The starting design is an antibody Fv that sits across loops, strands and the end of a helix on its target, a DUF7344 domain-containing protein from Halorussus. Every structure and binding verdict here comes from computation, not experiment.

Target sequence: MMDTDAPDVSDGHAGGSRGISPALDATLDLLSDKRRRYVLYSLREQGGAMSVEELAEQIASWENDDVDAQRVLADLYHSQLPRLDEAGAVAFDTDEDYVALTETDEMPLAAYLDLAAAEENVV

Starting design: VH: QITLKESGPTLVKPTQTLTLTCTVSGFSLTSYQVHWIRQPPGKALEWLGVISLMGRGRYNAAFMSRLTITKDNSKNQVVLTMNNMDPVDTATYYCARTVSESQSFDYWGQGTLVTVSS VL: DIQMTQSPSSLSASVGDRVTITCKASQDIKKRLAWYQQKPGKAPKLLIYDATSRQTGVPDRFSGSGYGTDFTFTISSLQPEDIATYFCQQLYRQPFTFGQGTKLEIK

This is the structural model for those sequences.
């Protein structure tokens, strides 16, 4: 039942009233995992799309050599890329085994990612 | 309304540097990549390069030594600089927006003809 | 670089005819192919992306097929306004190369 006292309950809109932003919360949660950040960094540099296999190899290289690419690939395929896809940050094509950025403006994901990239000294 | 528009000189002398500006509207350069393509009169289109979302240029190797692409997200501008122009570089120059998933060029500027002659 | 070989280079057909243009890639580009229409003095217009998908607002007489190296563009019933040059483009690997074009004229 809708409560007339709570504008966020009645509207459900991203960037809602009272300064609470569900879209900001979702963005910060999405960026909280280093592998999800490295996926986004790699795609933004590589023209917006790349194969999942190449992505796994790049991430394994960046995470220090104790993690092999096959373990990273499994995590990307079953956890990280589905999460990014569900959030609308990427389009994950399981038939072609590749991932591409989406062009969404609902949150300033790019702005927060730029800050994270600067802090992490990403090339 | 999504638009791209090329601006800059239409006549350049051999050895001079060409600078073209693509001004975009209706979308953000933080979300979409913009490419430069040219078409010599009566010939096929040639891809020149792109500015990545991280702000780095990626170029066709045939032009790499004399081509620079930069952008200013806040000004909605993407700038092509091509050094040491030659009459064979006479072409219509286009900027175009790409969609990351398909990589296709869904919106193009009208193009600007650049003539390189003495 | 991936070379795109387009044929024919020119074509003359009557209104109502079925028109077919082919494009062959020098290597496997999967579905990463677009078709464009370019009228004289104008910028190219995207018609087909991902080999088979029609861009919004493009009439359904325009279609694309193929995967890998061999691709086909079809106009099912040629209209007078379809006079143009048509280009394929591979979008698999930079530099994104174009076919040389097919100039289509009405008899």
């Amino acid at each position: 039942m809708m409560d007339t006292d709570a504008p966020d309950v009645s509207d459900g809109h991203a960037g809602g009233s009272r300064g609470i932003s569900p879209a900001l919360d979702a963005t910060l949660d999405l960026l909280s995992d280093k592998r999800r950040r490295y996926v986004l960094y790699s795609l933004r540099e590589q023209g917006g799309a790349m194969s999942v296999e190449e992505l796994a190899e790049q991430i394994a290289s960046w995470e220090n050599d104790d993690v092999d690419a096959q373990r990273v690939l499994a995590d990307l395929y079953h956890s990280q890329l589905p999460r990014l896809d569900e959030a609308g940050a990427v389009a994950f094509d399981t038939d072609e085994d590749y991932v591409a950025l989406t062009e969404t403006d609902e949150m300033p994901l790019a702005a927060y990612l730029d800050l994270a990239a600067a802090e992490e000294n990403v090339v | 309304q999504i638009t791209l528009k090329e601006s800059g000189p239409t006549l350049v002398k051999p050895t001079q540097t060409l600078t073209l500006t693509c001004t975009v509207s209706g979308f953000s350069l933080t979300s979409y990549q913009v490419h430069w393509i040219r078409q010599p009169p009566g010939k096929a289109l040639e891809w020149l390069g792109v500015i990545s979302l991280m702000g780095r240029g990626r170029y066709n190797a045939a032009f790499m030594s004399r081509l620079t692409i930069t952008k200013d997200n806040s000004k909605n501008q993407v700038v092509l600089t091509m050094n040491n122009m030659d009459p064979v570089d006479t072409a219509t120059y286009y900027c175009a927006r790409t969609v990351s998933e398909s990589q296709s060029f869904d919106y193009w500027g009208q193009g600007t003809l650049v003539t390189v002659s003495s | 670089d991936i070379q795109m070989t387009q044929s024919p280079s020119s074509l003359s057909a009557s209104v109502g005819d079925r028109v077919t243009i082919t494009c062959k890639a020098s290597q496997d580009i999967k579905k990463r192919l677009a078709w464009y229409q370019q009228k004289p003095g104008k910028a190219p217009k995207l018609l087909i992306y991902d080999a088979t998908s029609r861009q919004t607002g493009v009439p359904d007489r325009f279609s694309g097929s193929g995967y890998g190296t061999d691709f086909t563009f079809t106009i099912s019933s040629l209209q007078p306004e379809d006079i143009a040059t048509y280009f394929c483009q591979q979008l698999y690997r930079q530099p994104f190369t174009f076919g040389q074009g097919t100039k289509l004229e009405i008899k």

HC and LC mark the binder's heavy and light chains, each numbered sequentially rather than by an antibody scheme. In CDR-H2, HC S52, L53, M54 and R56 gather around target R44 and E45. HC Q33 and Q103 hydrogen-bond to the backbone of target G47, while HC Y32 and S100 meet target E103. LC K31 forms a salt bridge with target D93, LC R32 rests against target Y98, and LC Y67 hydrogen-bonds to target E96. Each candidate is compared with its parent sequence, the best design so far.

What does HC Y32H do, replacing the tyrosine that lies against target E103? By the model, the candidate is far less likely to bind. It has no reliable pose, and the smaller, more polar ring may be a poor replacement for tyrosine's broad face. The parent sequence stays.

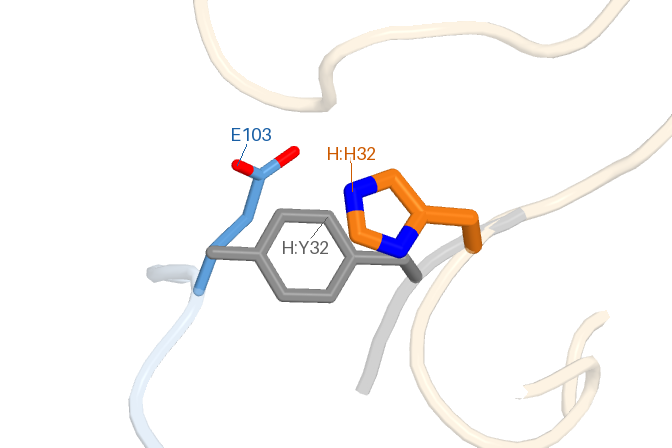
HC Y32H beside target E103, with the old side chain gray, the new one orange and the target blue. The close-ups each come from a single predicted structure, whose polar contacts are dashed; some don't hold up in repeat predictions, and the text doesn't count them.

What happens with HC S31T and E101R, where the serine grazes target E103 and D105 and the glutamate packs against target A91 and A100? The pair is expected to help and enters the parent sequence. HC T31 now packs against target E103, while HC R101 makes only light contact. The added methyl group may improve the fit, or a positive charge may suit this acidic target, but neither substitution is tested alone.

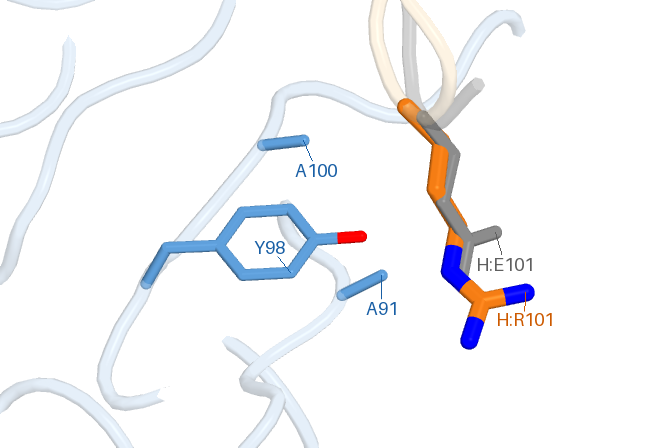
HC E101R with target A91, Y98 and A100.

Can HC Y32N stand in for the ring resting on target E103? The substitution is expected to hurt badly and is dropped. The model cannot place the binder with confidence, perhaps because a short amide offers too little nonpolar surface.

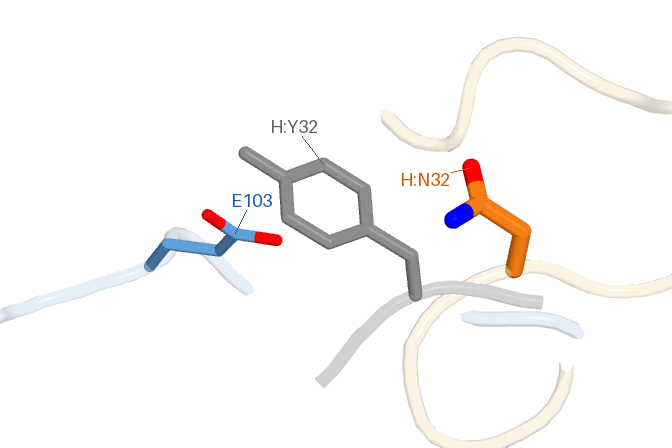
HC Y32N with target E103.

How does HC T98H fare, at a CDR-H3 position with no lasting target contact? This candidate is more likely to bind, by the model, and becomes the parent sequence. The histidine brushes target G47 and E103. Elsewhere, HC L53 gains a backbone hydrogen bond to target R44 and HC M54 reaches target Y41, while HC Q33 and LC K30 lose bonds to the backbones of target G47 and E96, respectively. The benefit may come from resettling the loops.

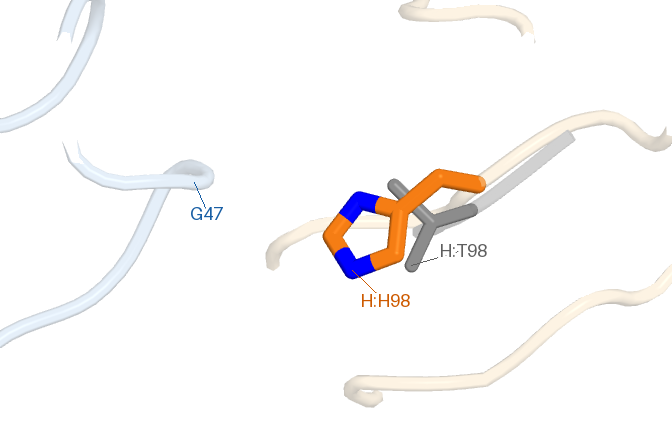
HC T98H with target G47.

What follows from HC V99E and Q103R, where the valine skims target E103 and the glutamine bonds to the backbone of target G47 and leans on A49? The model makes binding far less likely, so neither is kept. No dependable pose emerges. Glutamate could repel target E103, and arginine could be too long to preserve the backbone bond.

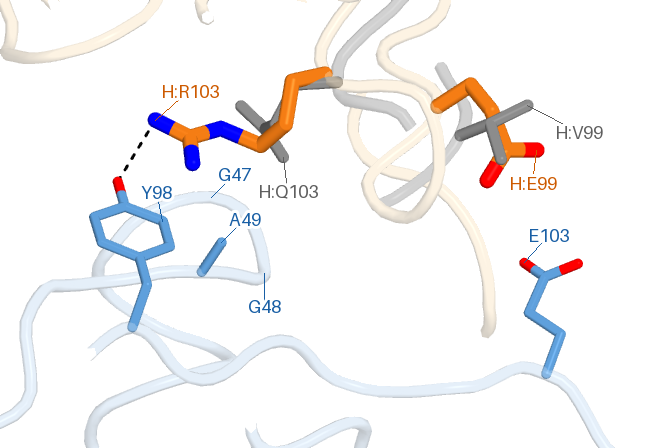
HC Q103R and V99E with target G47, G48, A49, Y98 and E103.

What about HC S52E with V99H, changing a serine hydrogen-bonded to target E45 and the valine near target E103? Together they are expected to hurt greatly, and the parent sequence stands. The binder's placement becomes uncertain. An acid facing target E45 is a plausible cause, though the histidine may contribute.

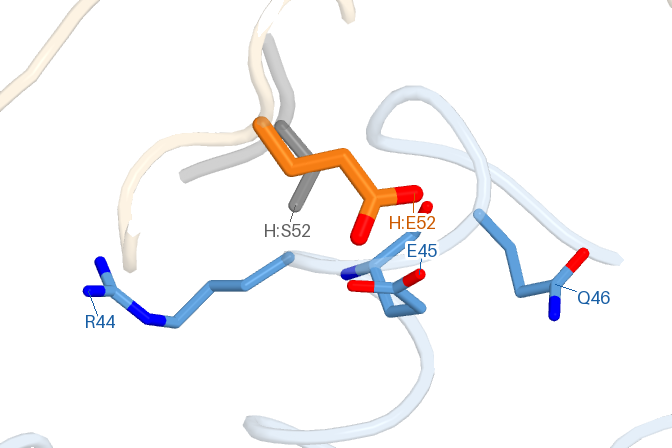
HC S52E, laid onto the earlier design's pose, with target R44, E45 and Q46.

How does HC S100G affect a position that packs against target G48 and L101 and bonds to E103 through both backbone and side chain? Predicted binding becomes far less likely, and serine stays. Glycine retains only the backbone bond. HC Q33 gains a bond to the backbone of target R44, and target E96 trades its bond with LC Y67 for a salt bridge with LC R32. These gains apparently cannot replace the serine's hydroxyl and close fit.

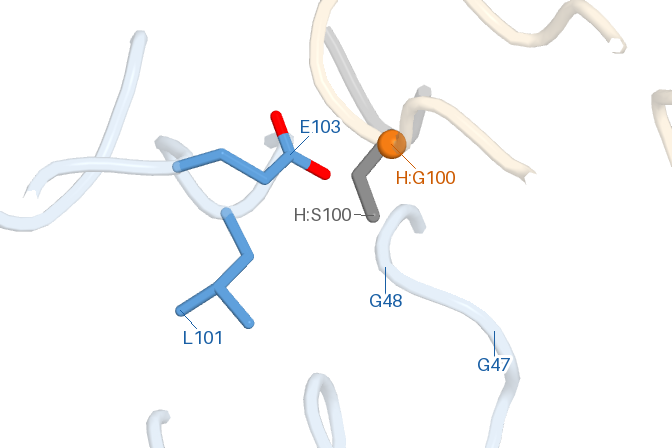
HC S100G with target G47, G48, L101 and E103.

What if HC S100T changes that serine while HC R58E replaces an arginine salt-bridged to target E45? This pair is expected to hurt severely and is set aside. Threonine keeps the bonds to target E103 and exchanges packing on L101 for a bond to its backbone, but HC E58 puts negative charge beside target E45. HC T31 gains a bond to target D105, and HC L53 loses one to target R44. Repulsion is a likely reason, although threonine's extra bulk cannot be excluded.

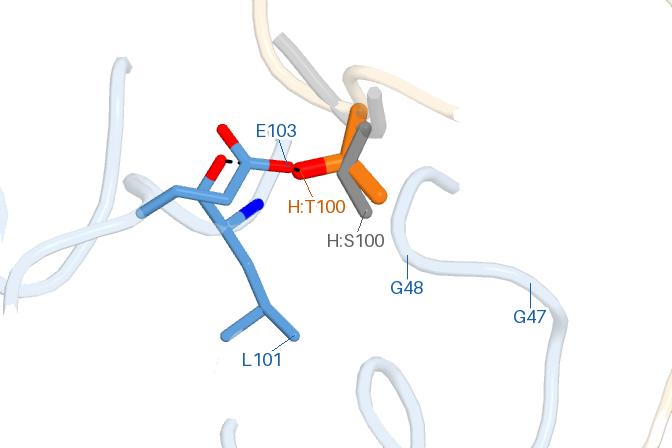
HC S100T with target G47, G48, L101 and E103.

Where do HC L53V and H98Q lead, given that the leucine packs and bonds with target R44 and the histidine lightly meets target G47 and E103? By the model, this candidate is much less likely to bind, and it is discarded. Without a trustworthy pose, the contacts cannot show which substitution is responsible.

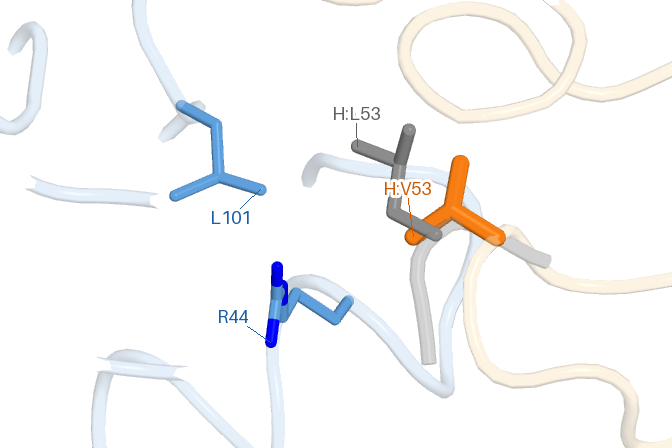
HC L53V with target R44 and L101.

What comes of HC T30F and V99R, where the threonine grazes target R44 and A110 and the valine grazes target E103? They are expected to hurt, leaving the parent sequence unchanged. Both larger side chains make the same faint contacts as before, and arginine forms no salt bridge. The contacts do not explain the decline.

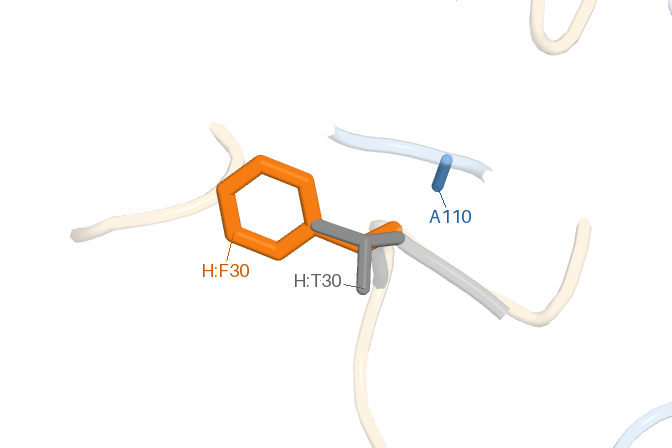
HC T30F with target A110.

How do HC Q33V and V99E fare, when the glutamine lightly touches target R44, G47 and G48 and the valine borders target E103? Binding is far less likely by the model, and neither carries forward. No pose is convincing. Both candidates containing HC V99E behave this way, consistent with repulsion from target E103, but each carries another substitution.

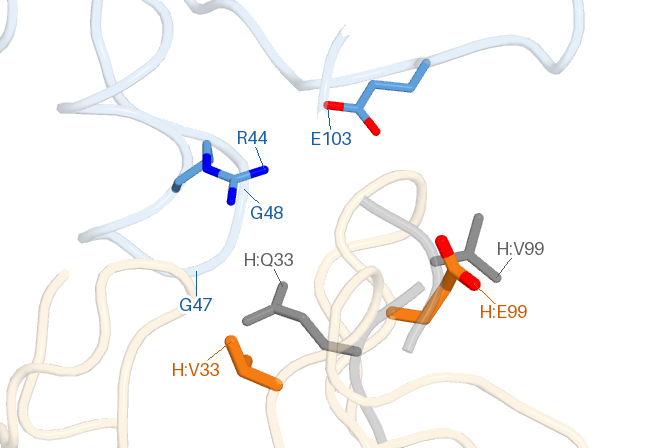
HC Q33V and V99E with target R44, G47, G48 and E103.

What does LC L91G do, removing a CDR-L3 side chain that has no consistent contact with the target? It is expected to help and joins the parent sequence. Glycine makes no steady contact either, but HC T31 gains a hydrogen bond to target D105. The effect seems indirect, possibly through the way the two chains' loops fit together.

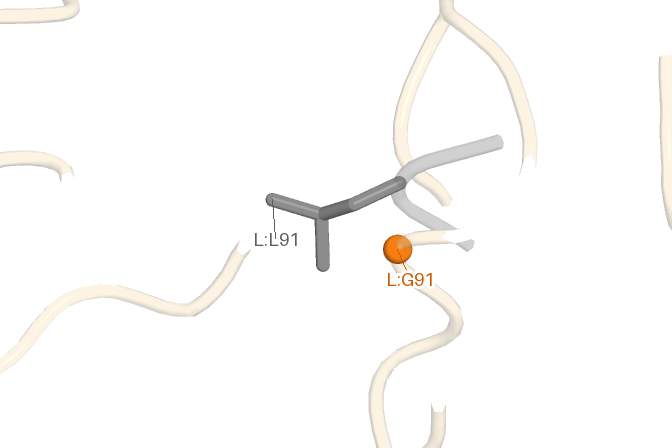
LC L91G, with no target residue close enough to be drawn.

Can HC Y32V stand in for the tyrosine against target E103? The model finds this candidate less likely to bind, so tyrosine remains. Valine still packs there, but the bond from HC T31 to target D105 disappears. Alongside histidine and asparagine, tried in earlier parent sequences, this suggests that both nonpolar surface and size matter here.

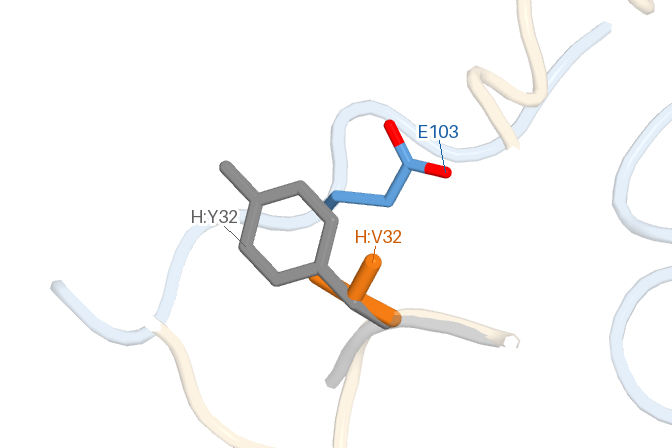
HC Y32V with target E103.

What does HC L53V do alone, at the leucine that packs and bonds with target R44? It is expected to hurt greatly and is not kept. Valine retains packing and the backbone-to-backbone bond but loses the additional backbone bond to target R44. Also lost are the bond from HC S52 to target E45 and the packing of HC M54 on target Y41 and LC Y67 on target E96. Branching next to the backbone may shift the loop and disturb the wider interface.

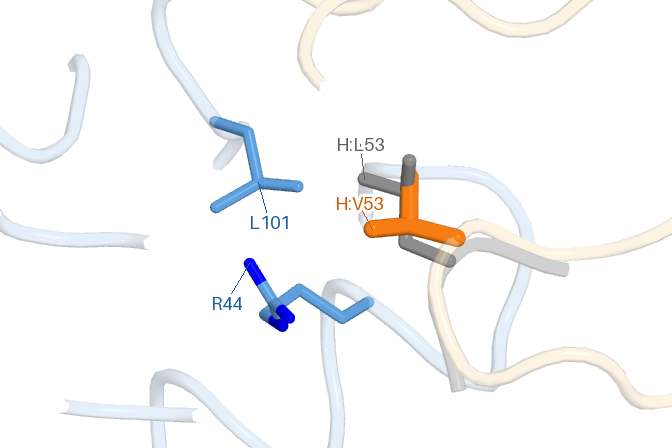
HC L53V with target R44 and L101.

How does HC R56N fare, replacing an arginine that packs against target E45 and forms a salt bridge with it? By the model, binding is about as likely as before, and the parent sequence is retained. Asparagine keeps the packing and supplies a hydrogen bond, which may compensate for the lost charge pairing.

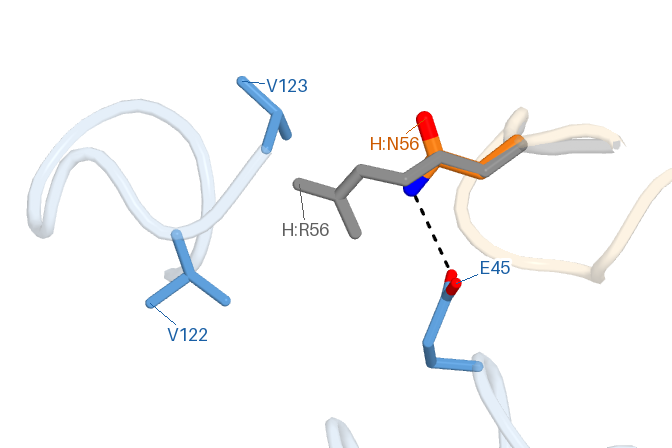
HC R56N with target E45, V122 and V123.

The best design carries HC S31T, T98H and E101R with LC L91G. By the model, it is far more likely to bind than the starting design, and its interface is predicted with confidence.

Final design: VH: QITLKESGPTLVKPTQTLTLTCTVSGFSLTTYQVHWIRQPPGKALEWLGVISLMGRGRYNAAFMSRLTITKDNSKNQVVLTMNNMDPVDTATYYCARHVSRSQSFDYWGQGTLVTVSS VL: DIQMTQSPSSLSASVGDRVTITCKASQDIKKRLAWYQQKPGKAPKLLIYDATSRQTGVPDRFSGSGYGTDFTFTISSLQPEDIATYFCQQGYRQPFTFGQGTKLEIK

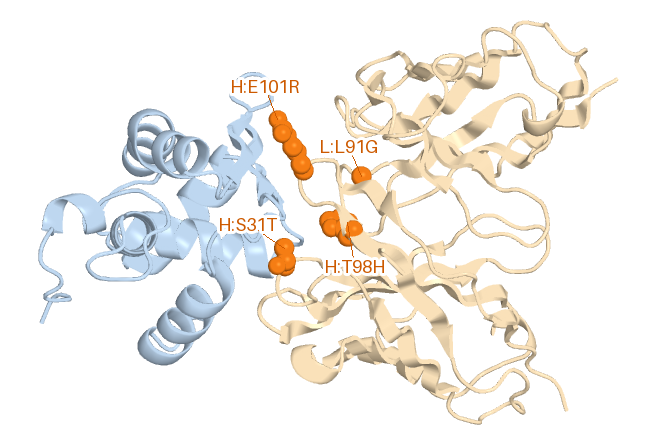
The final complex, with the target pale blue, the binder pale orange and side chains that differ from the start as orange spheres.

For this target, the predictions favor a close fit around two glutamates. At target E103, they favor a large aromatic side chain at HC 32 and a small hydroxyl-bearing serine at HC 100. Around target E45 and neighboring R44, they favor leucine over valine at HC 53, supported by hydrogen bonding from HC S52 and packing from HC M54, while HC 56 accepts either arginine or a neutral amide. HC Q103 holds the backbone of target G47, and LC K31, R32 and Y67 cover target D93, Y98 and E96.

At the margins, the predictions favor histidine at HC 98, glycine at LC 91, and HC T31 and R101 as a pair. They argue against shrinking HC Y32 or removing the side chain of HC S100. Less certainly, since the evidence comes from paired substitutions, they also argue against placing acidic residues near target E45 or E103.